Side-chain replacements in a minibinder against a Pseudonocardia oxidoreductase

A histidine on a surface loop was the most distinctive residue of the site, offering both a ring to pack against and nitrogens for hydrogen bonding. It belonged to the target, a deazaflavin-dependent oxidoreductase of the nitroreductase family from Pseudonocardia. All structures and binding effects described here were computed rather than measured, and could be mistaken.

The target sequence was: MDREQLRQLNQQMAQRIATAEPAPLVDGGYALRVVRTTGRTSGEPRDVPLAVIARDGRRYLVAPRARRDWVANLDAHPACSILGEDAPLTAVRRTDRTAALVALQYARTAHGPARSAFPFTPDALLDEVVAAMPEMAVFELVTTASTDSSTDSSAS

The 92-residue binder began as: NEEEEEEEEDFEDLIIDALSFIFEFFMQQPSKGKIPPEIREALKKLKKRFDGKMTDEDYEFLVSFFEKNGGKMDREELKLLLKLIVIYFENK

Predicted starting complex, target first:
């Protein structure tokens, strides 16, 4: 199996995930979604299967090692979406203590190879995870605010 | 390679991601059926082959995964997953 065959497999997995009933996303957990990004050079849509991590009412993406095509794509083009959701999203790179807590939560709850891919062990102290953050990538997924409708609908 | 982004990812990272997505996807599906009995024998052979790389914990996870989820995969998917597992431990 070569690199191109693995990329094709990941595309096939994205298609299967997008057509399956989405697993519920529970706070403190994660679920697979297909994230649509923009290719950093091509400008073309790139669909990638990713775990979306939920913590304290917010959603995140985590790369155990920052050297990923989808990380580079989001750094270049933060606009993204989750297939099956209408809201446009922005991926905001986080490197703070909250990002370290999200990475630690995912490392503790993930199964198989993802768990061991981190530059820290699941029993790491938070300060150790913070020190490892430069090797990783954490993005918070926030709803992209409309510039012409930043009006407060809650002013209702 | 004019259609590819500059390749940031290592081959090992692609393997890790592919395995992780496959494991997580099938774990979230409803349980169905039984796996072919030869899968358990294949896992025993892999444990021997990768002695020193595949821990007892890795082996028990794989056995549990295939017993719970192997019936959710067709024959070609099972073969592909086994190939990915071999590649993962070869590069570990």

The binder's acidic N-terminal loop lay among the target's Arg3, Arg7, Arg40, Arg67 and Arg68. Its first helix ran along the target's Leu6, Met13 and Pro113 and reached the histidine, His111, while its fourth helix touched the target's N-terminal region. Each variant was built on the best design so far and compared with it.

With p.Met27Gln, the binder was predicted to hold the target just as firmly. Methionine, on the first helix, had rested against the target's His111, which the more polar glutamine only grazed. That packing apparently contributed little, and the replacement was not kept.

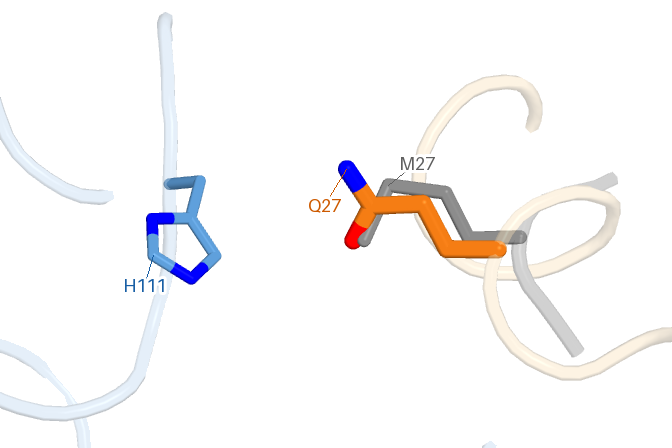
The p.Met27Gln replacement beside the target's His111, with the old side chain gray, the new one orange and target residues blue. In every panel, a dashed line is a polar contact in that particular model; only those that persist from model to model count as bonds in the text.

Placing p.Glu6Asn in the binder's loop left predicted binding level. A backbone hydrogen bond to the target's Arg40 gave way to contact with its Asp69, and the binder's Glu7 lost a salt bridge to Arg3. These links seemed dispensable, and Glu6 stayed.

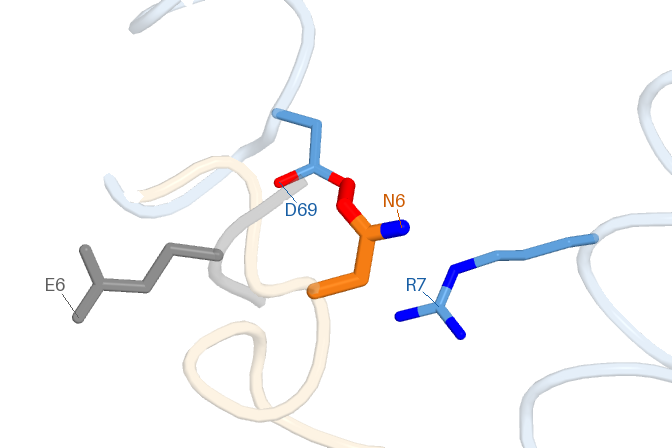
The p.Glu6Asn replacement with the target's Arg7 and Asp69, the old binder superimposed on the new pose.

Set against the best design so far, p.Asp10Gln was indistinguishable in modelled binding. Neutral glutamine still touched the target's Arg67 but could not form aspartate's salt bridge. The binder's Asp13 took up that pairing and its Glu9 paired with Arg7, perhaps compensating. Asp10 was retained.

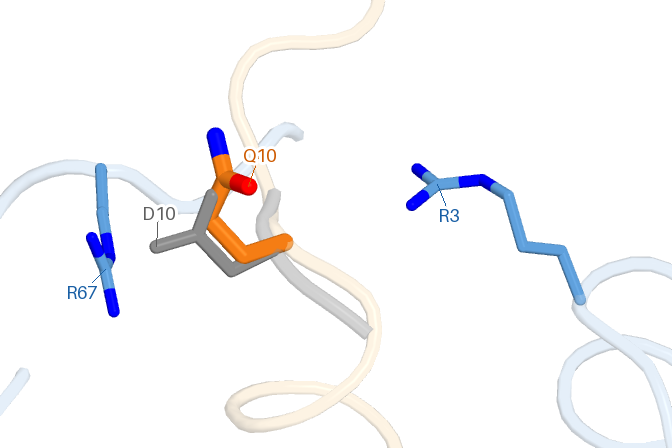
The p.Asp10Gln replacement with the target's Arg3 and Arg67.

The p.Leu80Lys variant was predicted to bind far more tightly. Leucine, on the fourth helix, had packed against the target's Leu9, whereas lysine found no lasting partner, and the binder's Leu84 also lost touch with Met1 and Leu9. The contacts did not explain the gain, although lysine may have suited a partly exposed position on so acidic a binder. This became the best design so far.

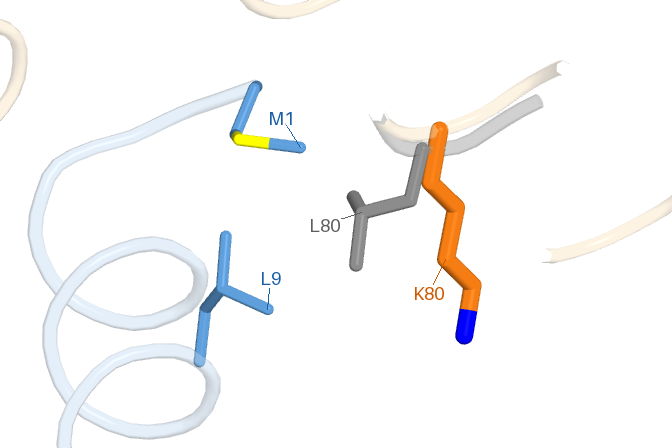
The p.Leu80Lys replacement with the target's Met1 and Leu9.

Variant p.Glu9Tyr/Gln29His brought a large loss of predicted affinity. Tyrosine kept the loop's contacts with the target's Arg3 and Arg68 but lost those with Asp69, including a hydrogen bond to its backbone. His29 merely brushed the target's Glu21, where glutamine had had no steady partner. Removing a like-charge clash with Asp69 was evidently not enough, though neither replacement could be blamed alone. Both were discarded.

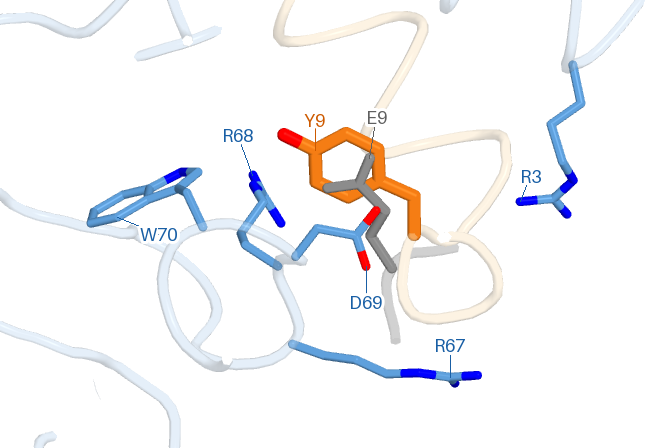
The p.Glu9Tyr replacement with the target's Arg3, Arg67, Arg68 and Asp69.

The p.Glu7Tyr/Phe25Leu mutant was expected to bind much less avidly. Tyr7 settled against the target's Arg67, Arg68 and Asp69, engaging more than glutamate had. On the first helix, Leu25 kept the target's Met13 and Arg16 but no longer reached Ile17. Losing the broad aromatic ring may have outweighed the new loop contacts, and the pair was dropped.

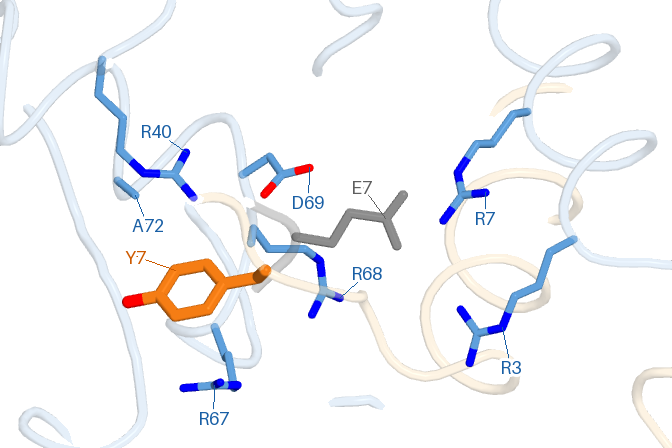
The p.Glu7Tyr replacement with target residues including Arg67, Arg68 and Asp69.

With p.Asn1Tyr/Gln28Ile, the modelled binder held the target far less firmly. Position 1 made no steady contact either way, and isoleucine met the target's Ala23 as glutamine had. Elsewhere, the binder's Ile16 and Ile22 parted from the target's Ala117 and Leu9, respectively. The first helix may have shifted, but the cause was unresolved and neither replacement was kept.

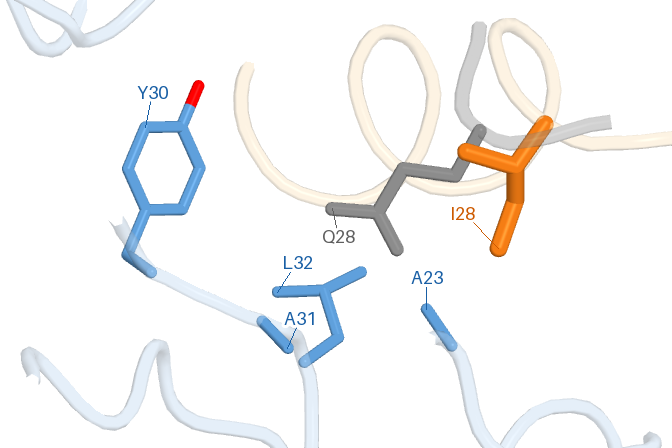
The p.Gln28Ile replacement with the target's Ala23, Tyr30, Ala31 and Leu32.

Introducing p.Asn1Ser left computed binding flat. Neither small polar residue engaged the target steadily from the tip of the loop, so Asn1 remained.

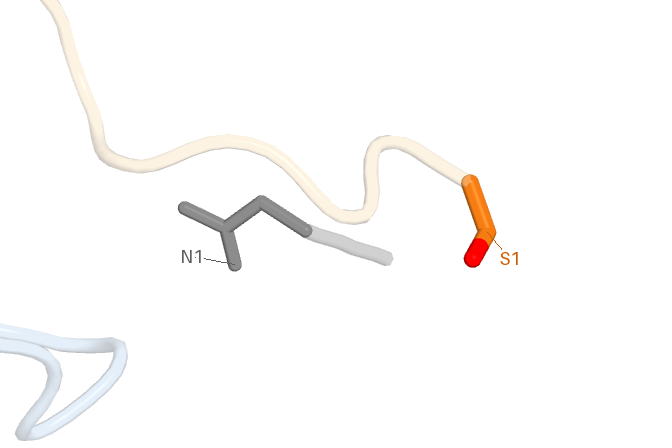
The p.Asn1Ser replacement, with the old binder superimposed on the new pose and no target residue near enough to draw.

Compared with the best design so far, p.Glu8Asp showed equivalent predicted binding. The shorter acid kept the backbone hydrogen bond to the target's Arg67, lost the one to Asp69 and formed a salt bridge with Arg7. The exchange appeared even and was not adopted.

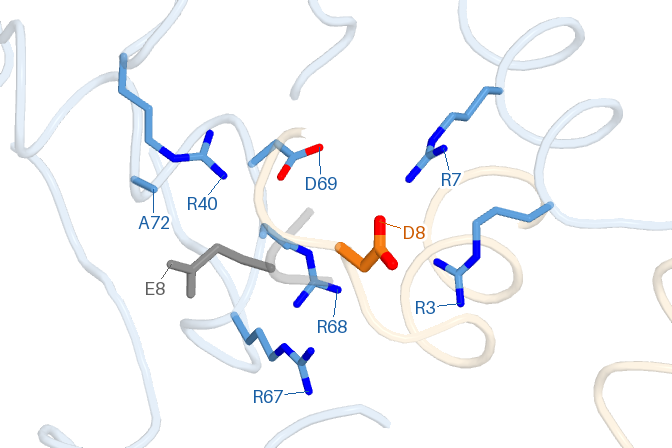
The p.Glu8Asp replacement with target residues including Arg7, Arg67 and Asp69.

The p.Glu6Ile/Phe25Met variant was predicted to bind less tightly. Ile6 made a backbone hydrogen bond to the target's Arg40, which glutamate had only skimmed, and Met25 preserved contact with Met13, Arg16 and Ile17. The contacts offered no clear explanation, though flexible methionine may have filled that patch less well than a rigid ring. Both were set aside.

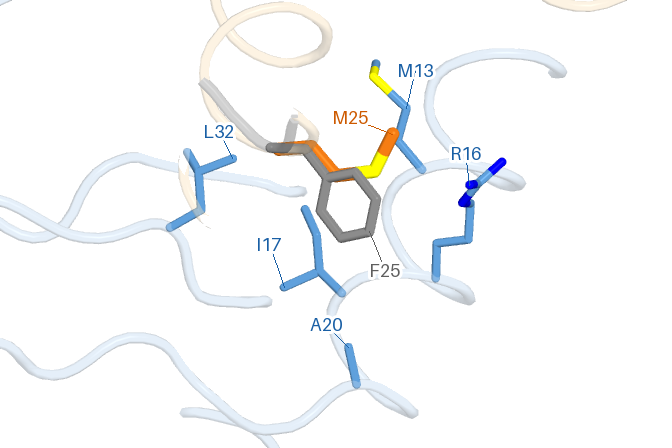
The p.Phe25Met replacement with target residues including Met13, Arg16 and Ile17.

Variant p.Asp10Met/Leu14Arg gave parity in predicted affinity. Met10 abandoned the salt bridge with the target's Arg67 and lay against Asp69. Arg14, on the first helix, still packed on the target's Leu6 and paired with Asp69, but brought positive charge near Arg3 and Arg7. Attraction and repulsion may have cancelled, and the pair was not retained.

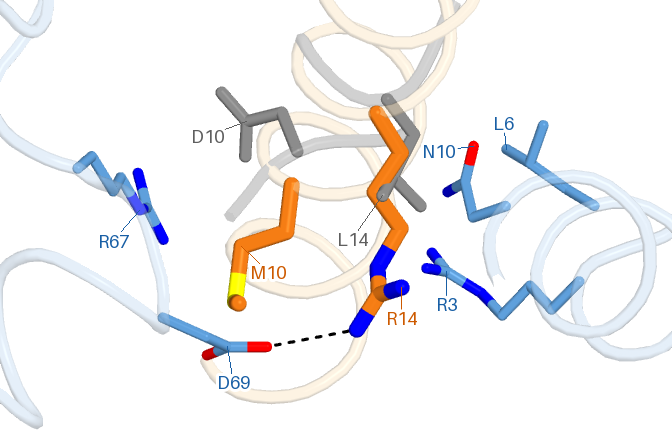
The p.Leu14Arg and p.Asp10Met replacements with the target's Arg3, Leu6, Asn10, Arg67 and Asp69.

The p.Glu7Ser/Ala18Thr mutant was expected to bind more avidly. Serine hydrogen-bonded to the target's Asp69, which a like-charged glutamate had scarcely touched. On the first helix, threonine turned alanine's glancing contacts with the target's Leu6, Leu9 and Asn10 into close packing and added a hydrogen bond to Asn10. The binder's Ile15 and Leu84 also came to rest on Leu6. Either hydroxyl could have helped, and together they were carried into the new best design so far.

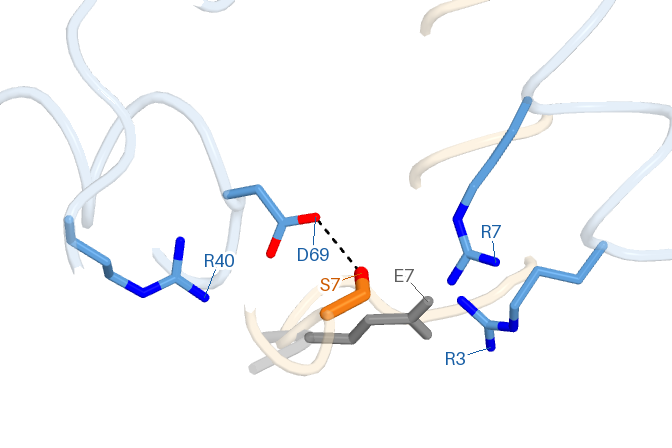
The p.Glu7Ser replacement with the target's Arg3, Arg7, Arg40 and Asp69.

With p.Ser7Glu/Thr18Leu, the binder was predicted to hold the target less firmly. Glu7 traded the hydrogen bond to the target's Asp69 for a salt bridge with Arg7. Leu18 still touched the target's Leu9 and Asn10 but lost both Leu6 and the hydrogen bond. The salt bridge apparently could not make up for this, and serine and threonine stayed.

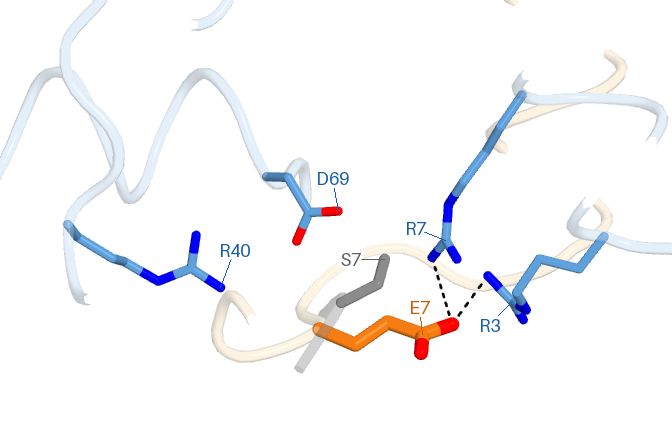
The p.Ser7Glu replacement with the target's Arg3, Arg7, Arg40 and Asp69.

Making p.Thr18Ile alone sent computed binding sharply down. Isoleucine, branched like threonine, packed against the same target residues but could not hydrogen-bond to Asn10. The binder's Ile22 and Leu84 also slipped off the target's Leu9 and Leu6, respectively. This suggested that the position needed threonine's hydroxyl, its smaller size or both, and Thr18 was kept.

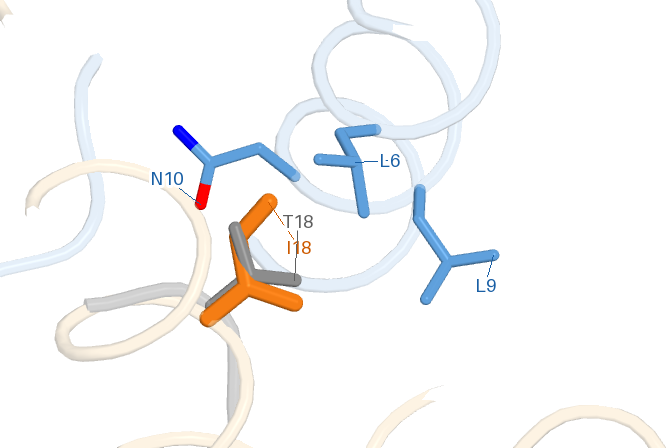
The p.Thr18Ile replacement with the target's Leu6, Leu9 and Asn10.

Against the best design so far, p.Glu24Asp was comparable in modelled binding. The shorter side chain, on the first helix, lost its hydrogen bonds to the target's His111 but kept the one to Tyr30 and the packing on Tyr30 and Leu32. Reaching the histidine thus seemed optional, and Glu24 remained.

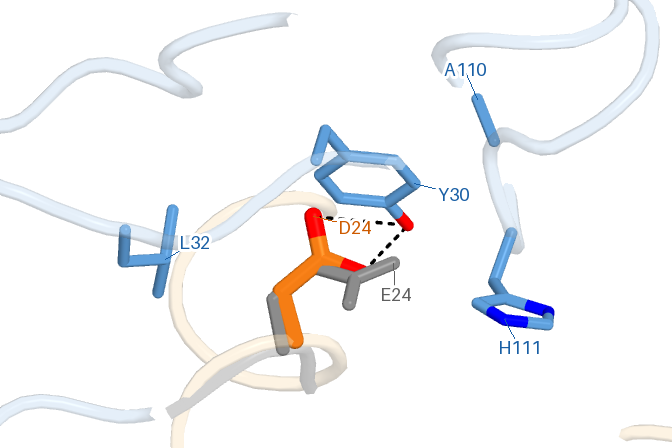
The p.Glu24Asp replacement with the target's Tyr30, Leu32, Ala110 and His111.

The p.Asp10Ser/Tyr88Glu variant was predicted to bind less tightly. Ser10 lost the salt bridge to the target's Arg67. On the fourth helix, glutamate gave up tyrosine's hydrogen bond to the target's Ser116 and most of its contact with Pro113. Since earlier replacements of Asp10 had been tolerated, losing the ring was the likelier cause, though it was not tested alone. Neither was adopted.

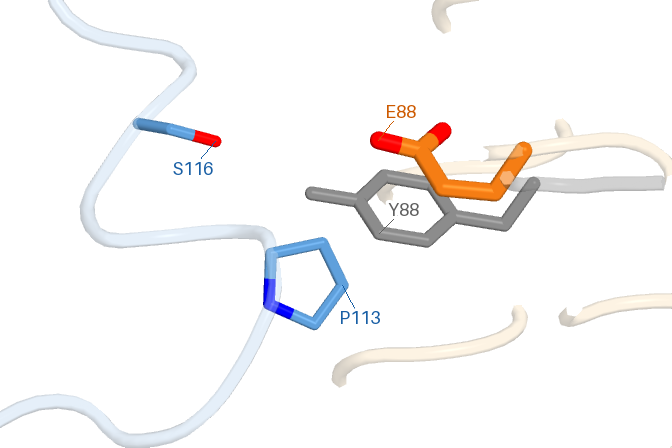
The p.Tyr88Glu replacement with the target's Pro113 and Ser116.

The best design overall was p.Glu7Ser/Ala18Thr/Leu80Lys, with a confidently modelled interface and predicted binding far above that of the start.

Its sequence was: NEEEEESEEDFEDLIIDTLSFIFEFFMQQPSKGKIPPEIREALKKLKKRFDGKMTDEDYEFLVSFFEKNGGKMDREELKKLLKLIVIYFENK

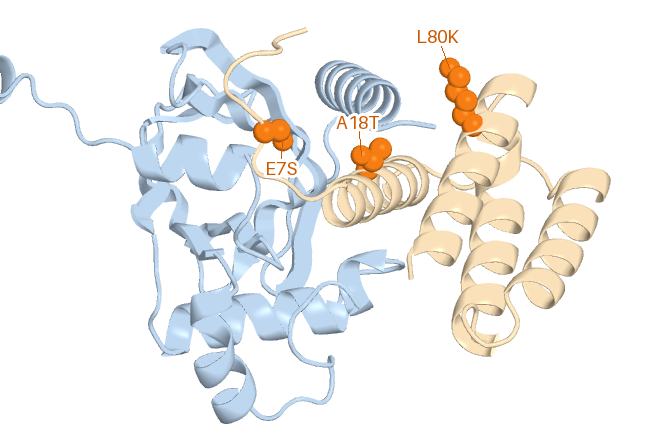
The final complex, with the target pale blue, the binder pale orange and side chains differing from the start shown as orange spheres.

The predictions favored a binder whose first helix laid nonpolar side chains along the target's Leu6, Leu9, Met13 and Pro113, with a small hydroxyl-bearing residue at binder position 18 to meet Asn10. They preferred lysine to leucine at position 80, for reasons the contacts left open. On evidence from paired replacements only, they also favored serine at 7 beside the target's Asp69, phenylalanine at 25 over its Met13 and Ile17, and tyrosine at 88 against its Pro113 and Ser116. An acidic loop complemented the target's arginines, although individual salt bridges, like the contacts with His111, appeared negotiable. The changes to avoid were a larger, purely nonpolar side chain at 18 and, less certainly, loss of the rings at 25 and 88, tyrosine at 9 or isoleucine at 28.